Interviewer: The target is a leucine rich repeat variant from Nostoc sp. CENA543, and the binder is a 78-residue minibinder.
Target sequence: MAKLIELAEGRSSQRAWVAIHPSLPTQILSRLAADIDSDVRLNVAINPHTPVDILVKLADDKNSKVRFHTAINPNTPSSLSQQLLSNLANDKDSMIRLHVAKFLETPVDVLVQLAQDEHSEVRRAANNNPNR
Starting binder sequence: SDEDEEDEEDEEIYEDIKEVMKAFFKRNGLEYDEDADDDSDNDEREDKYFSAMTDMRDYLIEKGGGDPKKLIKALRKQ

Modelled complex:
Amino acid sequence: MAKLIELAEGRSSQRAWVAIHPSLPTQILSRLAADIDSDVRLNVAINPHTPVDILVKLADDKNSKVRFHTAINPNTPSSLSQQLLSNLANDKDSMIRLHVAKFLETPVDVLVQLAQDEHSEVRRAANNNPNR
Amino acid sequence: SDEDEEDEEDEEIYEDIKEVMKAFFKRNGLEYDEDADDDSDNDEREDKYFSAMTDMRDYLIEKGGGDPKKLIKALRKQ
Repeated sequence: MAKLIELAEGRSSQRAWVAIHPSLPTQILSRLAADIDSDVRLNVAINPHTPVDILVKLADDKNSKVRFHTAINPNTPSSLSQQLLSNLANDKDSMIRLHVAKFLETPVDVLVQLAQDEHSEVRRAANNNPNR
Repeated sequence: SDEDEEDEEDEEIYEDIKEVMKAFFKRNGLEYDEDADDDSDNDEREDKYFSAMTDMRDYLIEKGGGDPKKLIKALRKQ
């Protein structure tokens, strides 16, 4: 416990690495979810133990990569996940749209939209998704 | 004491997480300077970090059932 707190107050690499630790207290996860470094916030969104109340905050993160991992976190409620994935299917960054198209649990109506995407890689990923 | 054992386990898990993350960084062509404390930010580095952590997340779910301890154990057997 004391070591985890020390790392969460350390340099950016230490904060990012400790952010996916399975025993990290909720209070520390909440602080790291507001970290200045988007790598740290991304890792909080990836951590499968991150509580729903923190994920709800990360769902409004300015960084679309953070929002994508929030959408696919196992603790994120299905309705919030679907809302986030629908919004991210319109993201300006085609890499984000590509990852939405590749995610196995992306809703079919979102995949139908992405099958009409301007980028061929996104269209191919949406058409090859087993859920389509 | 129980606190000392918990601290040792927590540190071991942290070191294992670091080793796993570095492996995925290497697979994605990201040279990560663990000693740097600047938050240098460029699109290429950010994209590579995202790709690496996405790959790690997919592997974590598939092999570890959402538990980093199980993932670390599985990766060490490969």
Every structure and every effect on binding discussed here comes from a prediction model, not from a laboratory measurement. The first candidate carries F50H, in the binder's second helix. What does F50 touch, and how does the edit fare?

Designer: F50 sits against the target's L42, K65, F68, H69, M95, I96 and H99. F50H is predicted to be damaging, so the incumbent stays. The modelled pose changes, and H50 instead hydrogen-bonds to the target's D39. Histidine is smaller and more polar, which probably suits these largely nonpolar neighbors less well.

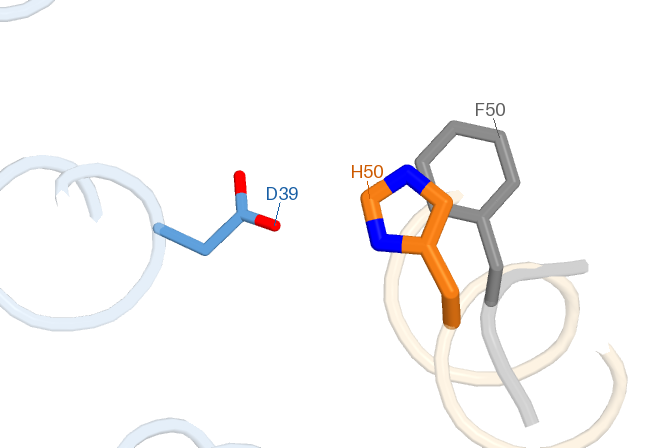
Close-up of F50H, with the old side chain in gray, the new one in orange and the target's D39 in blue. Here and below, any dashes link polar atoms that lie close in one sampled model; the text counts only contacts that most of the models share.

Interviewer: Next is a pair of edits, I17S in the first helix and G66I in a loop. I17 meets the target's W17, I20 and H21, while G66 only grazes P48 and H49. What is the prediction?

Designer: The candidate is expected to be a weaker binder than the incumbent, which is kept. S17 still reaches W17 and I20 but loses H21; I66 now rests on P48. Serine offers less nonpolar surface, a likely handicap, but the two edits came together and can't be judged separately.

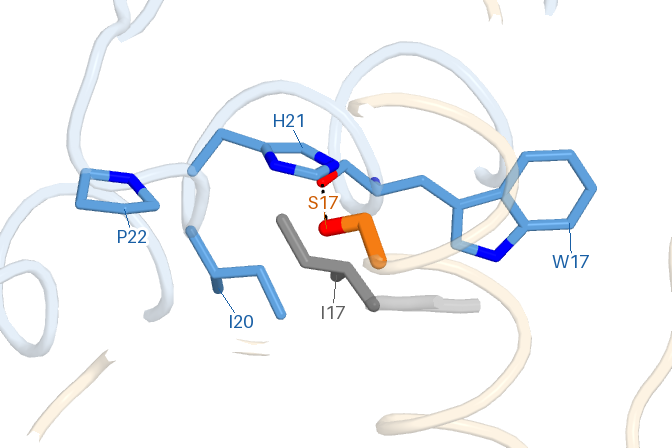
Close-up of I17S, showing the target's W17, I20, H21 and P22.

Interviewer: Now R57M, in the second helix. What is the arginine doing?

Designer: It lies along the target's I46, H69 and I72, and its side chain hydrogen-bonds to the backbone of I72. Predicted affinity decreases with the edit, and the incumbent is unchanged. M57 keeps only I46. Methionine can't replace the arginine's hydrogen bond, which may explain the loss, even though a few new hydrogen bonds form elsewhere.

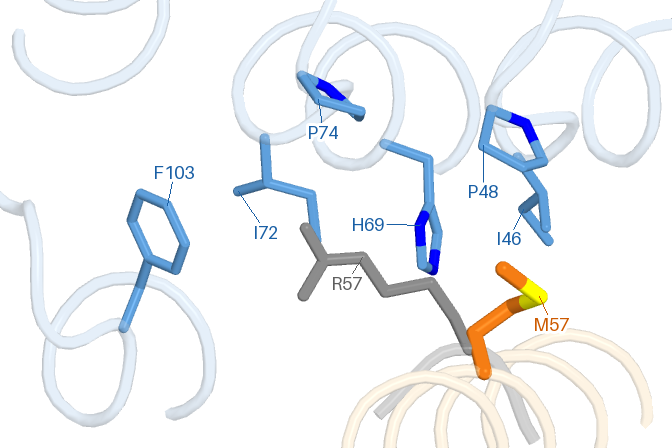
Close-up of R57M, showing the target's I46, P48, H69, I72, P74 and F103.

Interviewer: In the first helix, D10 hydrogen-bonds through its side chain to the backbone of the target's M1, and through its own backbone to H21. It also touches L4 and H21. What happens with D10R?

Designer: D10R is predicted to be severely deleterious, and the incumbent holds. The model settles on no trustworthy pose, so there are no new contacts to read. A plausible reason is that arginine is much bulkier and reverses the charge.

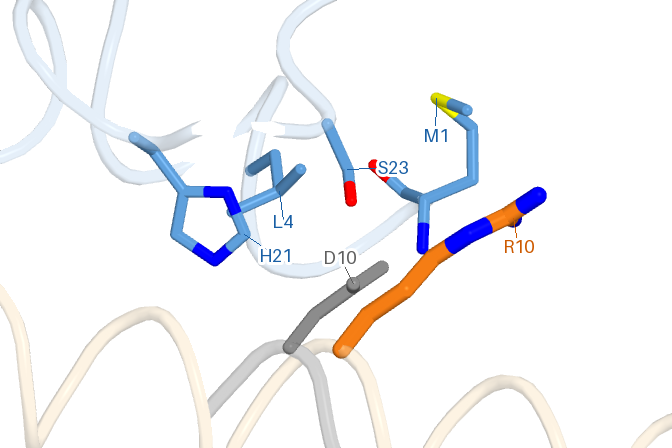
Close-up of D10R, showing the target's M1, L4, H21 and S23.

Interviewer: Another double candidate: I17G in the first helix and E46Y in the second. I17 still touches W17, I20 and H21 in the incumbent. And E46?

Designer: E46 forms a salt bridge with the target's K65, lies against it, and hydrogen-bonds to N63. Together the edits are predicted to be very harmful, so neither is carried forward. G17 retains only a faint touch on W17, and Y46 merely grazes D39. Both sites lose contact, as does D10 with H21, so the blame can't be divided.

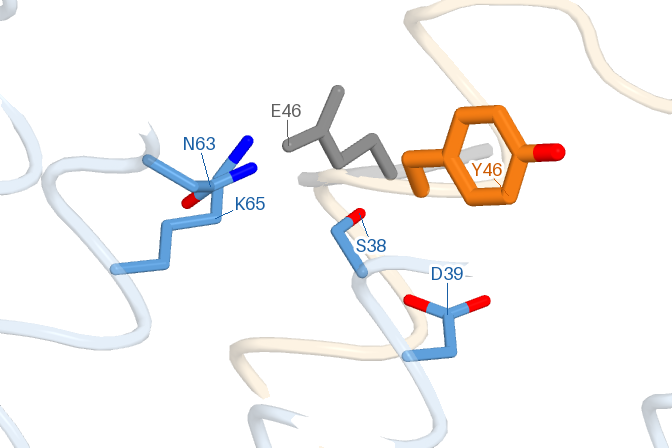
Close-up of E46Y, showing the target's S38, D39, N63 and K65.

Interviewer: The next two edits are F25Y, late in the first helix, and D35R, in the following loop. Do the original residues do much?

Designer: Very little: F25 brushes the target's W17, and D35 brushes R11. Even so, the candidate is expected to be a weaker binder, and the incumbent remains. Y25 lightly touches S13 and W17, while R35 makes a backbone hydrogen bond to R11. Placing arginine near the target's arginine may be unfavorable because the charges match, but F25Y could also contribute.

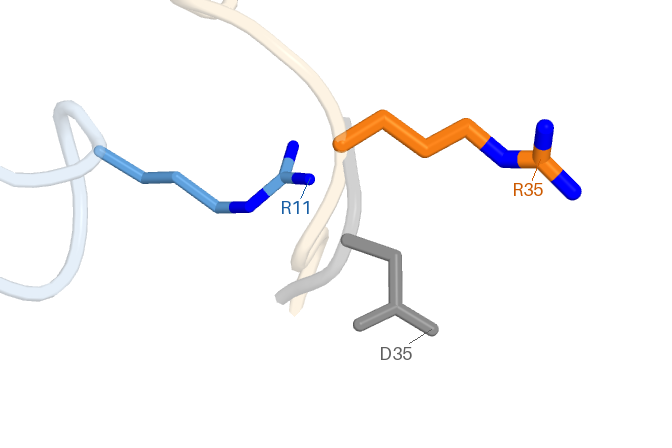
Close-up of D35R, showing the target's R11.

Interviewer: Back to E46, this time alone, as E46M. The glutamate has its salt bridge to K65 and its hydrogen bond to N63. What follows?

Designer: E46M is predicted to be strongly damaging; the incumbent is retained. No dependable pose emerges, so the new side chain's contacts are unknown. Methionine has neither the charge nor the hydrogen-bonding ability to answer K65 and N63, which is the likeliest problem.

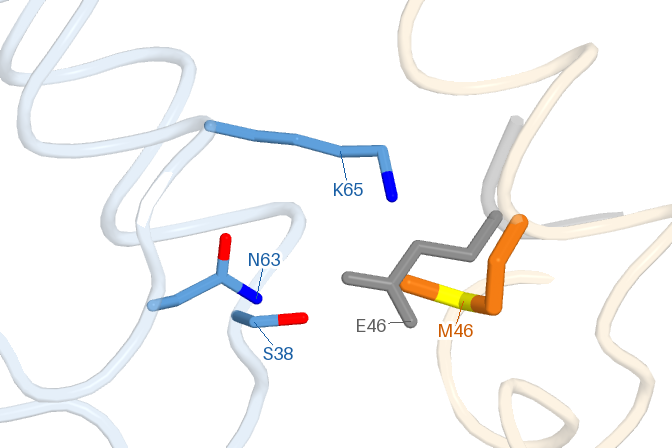
Close-up of E46M, showing the target's S38, N63 and K65.

Interviewer: And E46S, replacing those same glutamate contacts with a short, uncharged side chain?

Designer: That edit is predicted to be neutral. Without a gain, it isn't adopted. S46 gives up the salt bridge and N63 but hydrogen-bonds to K65. This suggests that a polar partner for K65 can suffice here, even without a negative charge.

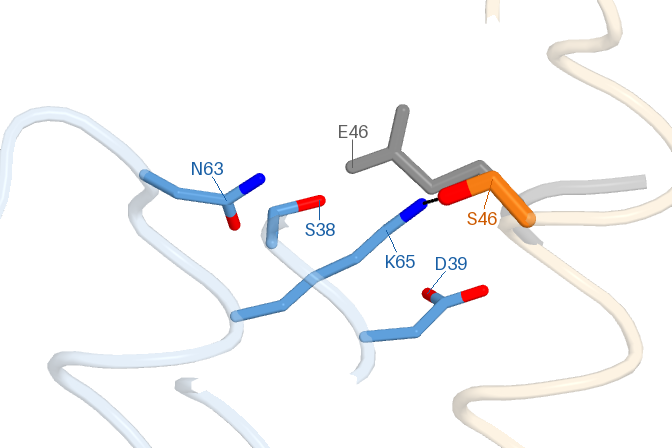
Close-up of E46S, showing the target's S38, D39, N63 and K65.

Interviewer: Now D47F in the second helix, with P68L in the third. What do D47 and P68 contribute?

Designer: D47 has a salt bridge with the target's K65 and touches M95, but it also sits near the like-charged D93. P68 rests on P22. The pair is predicted to be tolerated, with no real change, so the incumbent stands. F47 keeps M95, and L68 keeps P22. Losing the attraction to K65 may be offset by losing the repulsion from D93, though the shared candidate leaves that uncertain.

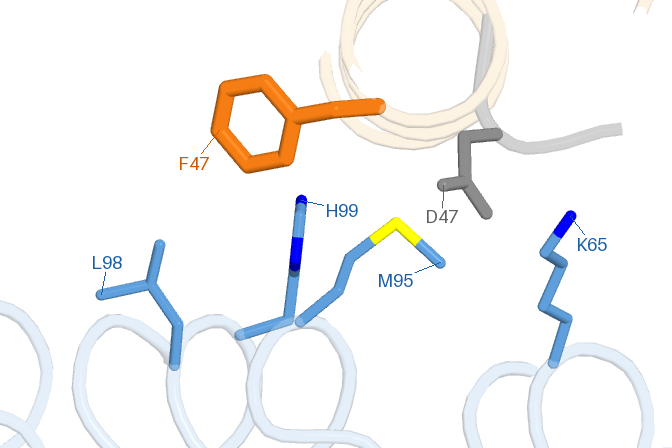
Close-up of D47F, showing the target's K65, M95, L98 and H99.

Interviewer: Then Y14L, in the first helix. Y14 touches the target's L7, W17 and V18. How does leucine compare?

Designer: Y14L is predicted to be advantageous, and it becomes the incumbent. L14 reaches L4, W17, V18 and H21, and its backbone hydrogen-bonds to W17; the L7 contact goes. A compact, nonpolar side chain probably suits this mostly nonpolar patch. Nearby, D10's side chain now hydrogen-bonds to H21.

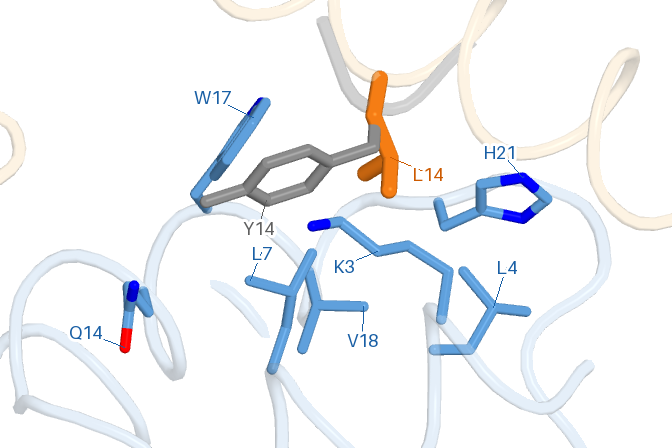
Close-up of Y14L, showing the target's K3, L4, L7, Q14, W17, V18 and H21.

Interviewer: With L14 in place, the next edit is Y49K, in the second helix. What does Y49 hold?

Designer: It lies against the target's D39, L42 and N43 and hydrogen-bonds to N43. Y49K is predicted to be harmful, so the incumbent keeps its tyrosine. K49 gains a salt bridge with D39 but loses L42 and N43, and R45 gives up its own salt bridge with D39. The new charge pairing apparently doesn't make up for the missing aromatic ring.

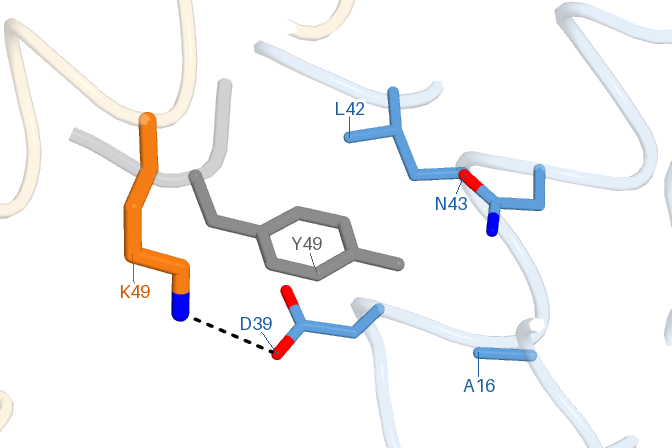
Close-up of Y49K, showing the target's A16, D39, L42 and N43.

Interviewer: F50 returns as F50Y, a change that keeps the ring and adds a hydroxyl. F50 still has its broad set of contacts, from L42 to H99. Is tyrosine accepted?

Designer: Predicted affinity decreases sharply, and the incumbent stays. The pose shifts, leaving Y50 with K65, M95 and H99 but without L42, F68, H69 or I96. The added polarity is probably unwelcome among so many nonpolar neighbors.

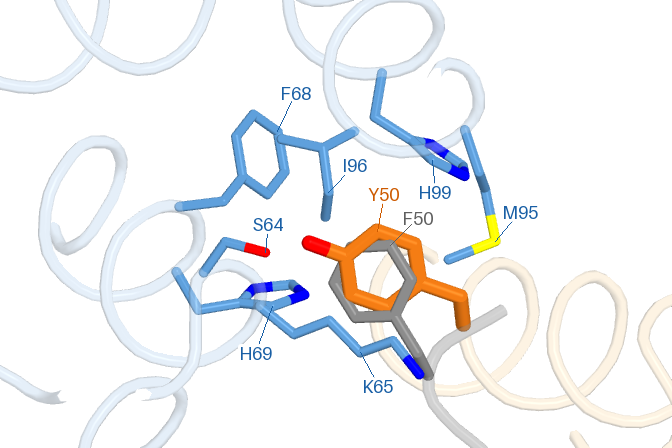
Close-up of F50Y, showing the target's S64, K65, F68, H69, M95, I96 and H99.

Interviewer: The following candidate combines D10N in the first helix with D38L in the loop. What are the two aspartates doing in the incumbent?

Designer: D10's side chain hydrogen-bonds to M1's backbone and to H21, and it touches L4. The binder's D38 makes a backbone hydrogen bond to the target's S12 and sits near the like-charged D37 of the target. Together the edits are predicted to be beneficial, and both enter the new incumbent. N10 keeps L4 and H21 but not M1. L38 keeps the backbone bond and adds contacts with S12, S13 and D39. Removing a negative charge near the target's D37 may help, but neither edit can be credited alone.

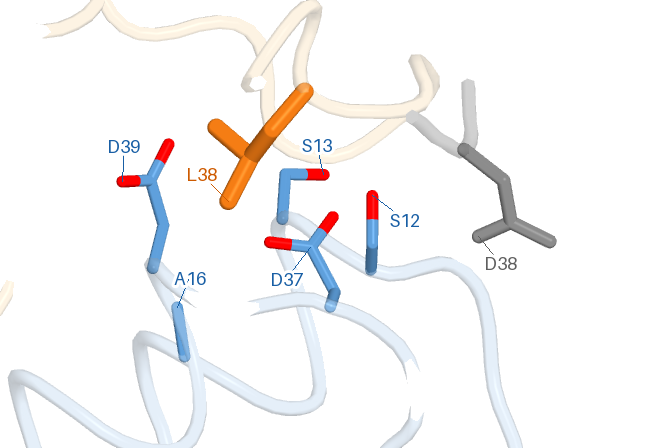
Close-up of D38L, showing the target's S12, S13, A16, D37 and D39.

Interviewer: Y49 comes up again, as Y49F, joined by I61L in the same helix. What is there to lose?

Designer: Y49 now hydrogen-bonds to D39's backbone and to N43, besides touching D39 and L42; I61 rests on P74. The combination is predicted to be neutral, so the incumbent is left alone. F49 keeps D39, L42 and N43 without the hydrogen bonds, while L61 has no lasting target contact. Keeping the aromatic ring may matter more than the hydroxyl, with the caveat that I61L was present too.

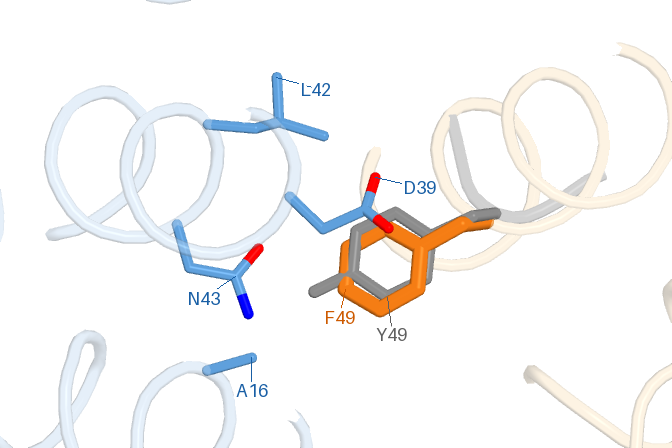
Close-up of Y49F, showing the target's A16, D39, L42 and N43.

Interviewer: What about Y49L, a single edit that removes the ring and the same hydrogen bonds?

Designer: It is predicted to be highly deleterious, and the incumbent keeps Y49. L49 finds no stable contact with the target, and L14 loses its contacts with L4 and W17. Leucine is smaller and not aromatic, which probably leaves it a poor substitute.

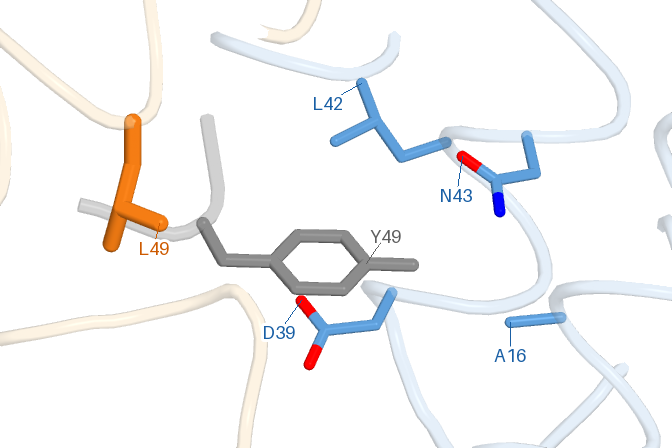
Close-up of Y49L, showing the target's A16, D39, L42 and N43.

Interviewer: Next come D7L, in the first helix, and D47I, in the second. D47 has the K65 and M95 contacts already described. What about D7?

Designer: D7's side chain hydrogen-bonds to the backbone of the target's M1 and A2. The candidate is expected to be a weaker binder, so both aspartates remain. L7 touches M1 but can't make those hydrogen bonds, and I47 keeps only M95. Lost polar contacts are a reasonable suspect, but the two edits can't be separated.

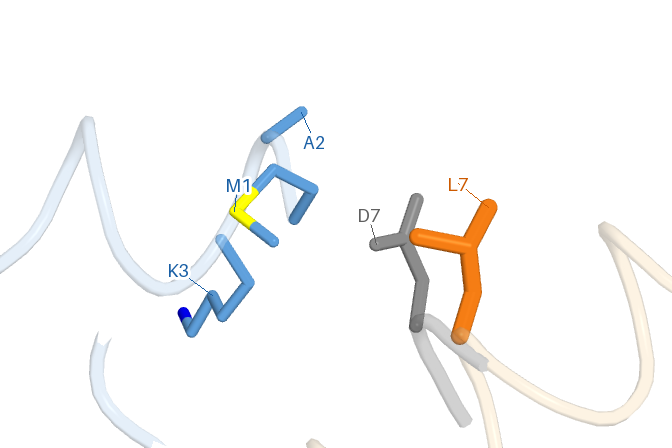
Close-up of D7L, showing the target's M1, A2 and K3.

Interviewer: And N10E with I17V, both in the first helix? In the incumbent, N10 touches L4 and hydrogen-bonds to H21, while I17 rests on I20.

Designer: This pair is predicted to be deleterious, and the incumbent is unchanged. E10 hydrogen-bonds to M1's backbone through its side chain and to H21 through its own backbone, but loses L4. V17 touches W17 and I20. Contacts are both gained and lost, so they don't explain the result.

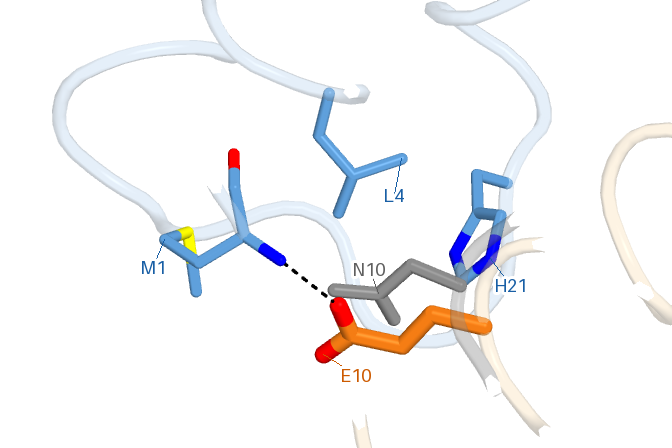
Close-up of N10E, showing the target's M1, L4 and H21.

Interviewer: Which design is the overall best?

Designer: It is the incumbent carrying Y14L, D10N and D38L, expected to be a much stronger binder than the starting design.
Final binder sequence: SDEDEEDEENEEILEDIKEVMKAFFKRNGLEYDEDADLDSDNDEREDKYFSAMTDMRDYLIEKGGGDPKKLIKALRKQ

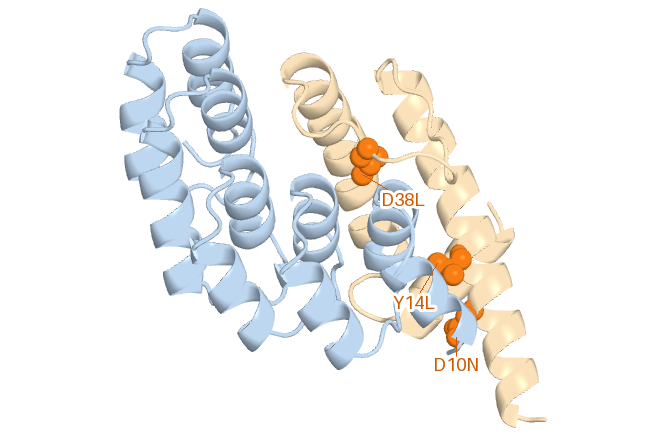
The whole final complex, with the target in pale blue, the binder in pale orange and the side chains that differ from the start as orange spheres.

Interviewer: So what does this target want from a binder?

Designer: In the second helix, the predictions favor phenylalanine at 50, against the target's L42, F68, M95 and I96; histidine and tyrosine both fare worse. They favor an aromatic ring at 49, beside D39 and L42, over lysine or leucine. Position 46 wants a polar partner for K65: glutamate and serine serve equally, while methionine does badly. R57 is worth keeping for H69 and I72.

In the first helix, leucine at 14 suits L4, W17 and V18. Position 10 works with asparagine, but arginine is best avoided, and glutamate is doubtful because it was tried only alongside I17V. Isoleucine at 17 looks sensible, since every candidate replacing it does worse, though always with a second edit. D7 also seems worth keeping, with the same reservation.

In the loop, leucine at 38 is favored near S12, S13 and D39, but only as tested with D10N. Position 47 is less clear: phenylalanine is tolerated in one pair, while isoleucine appears in a losing one. Overall, the predictions favor nonpolar side chains against nonpolar patches, polar ones facing K65, and caution about trading a well-placed ring for a charge.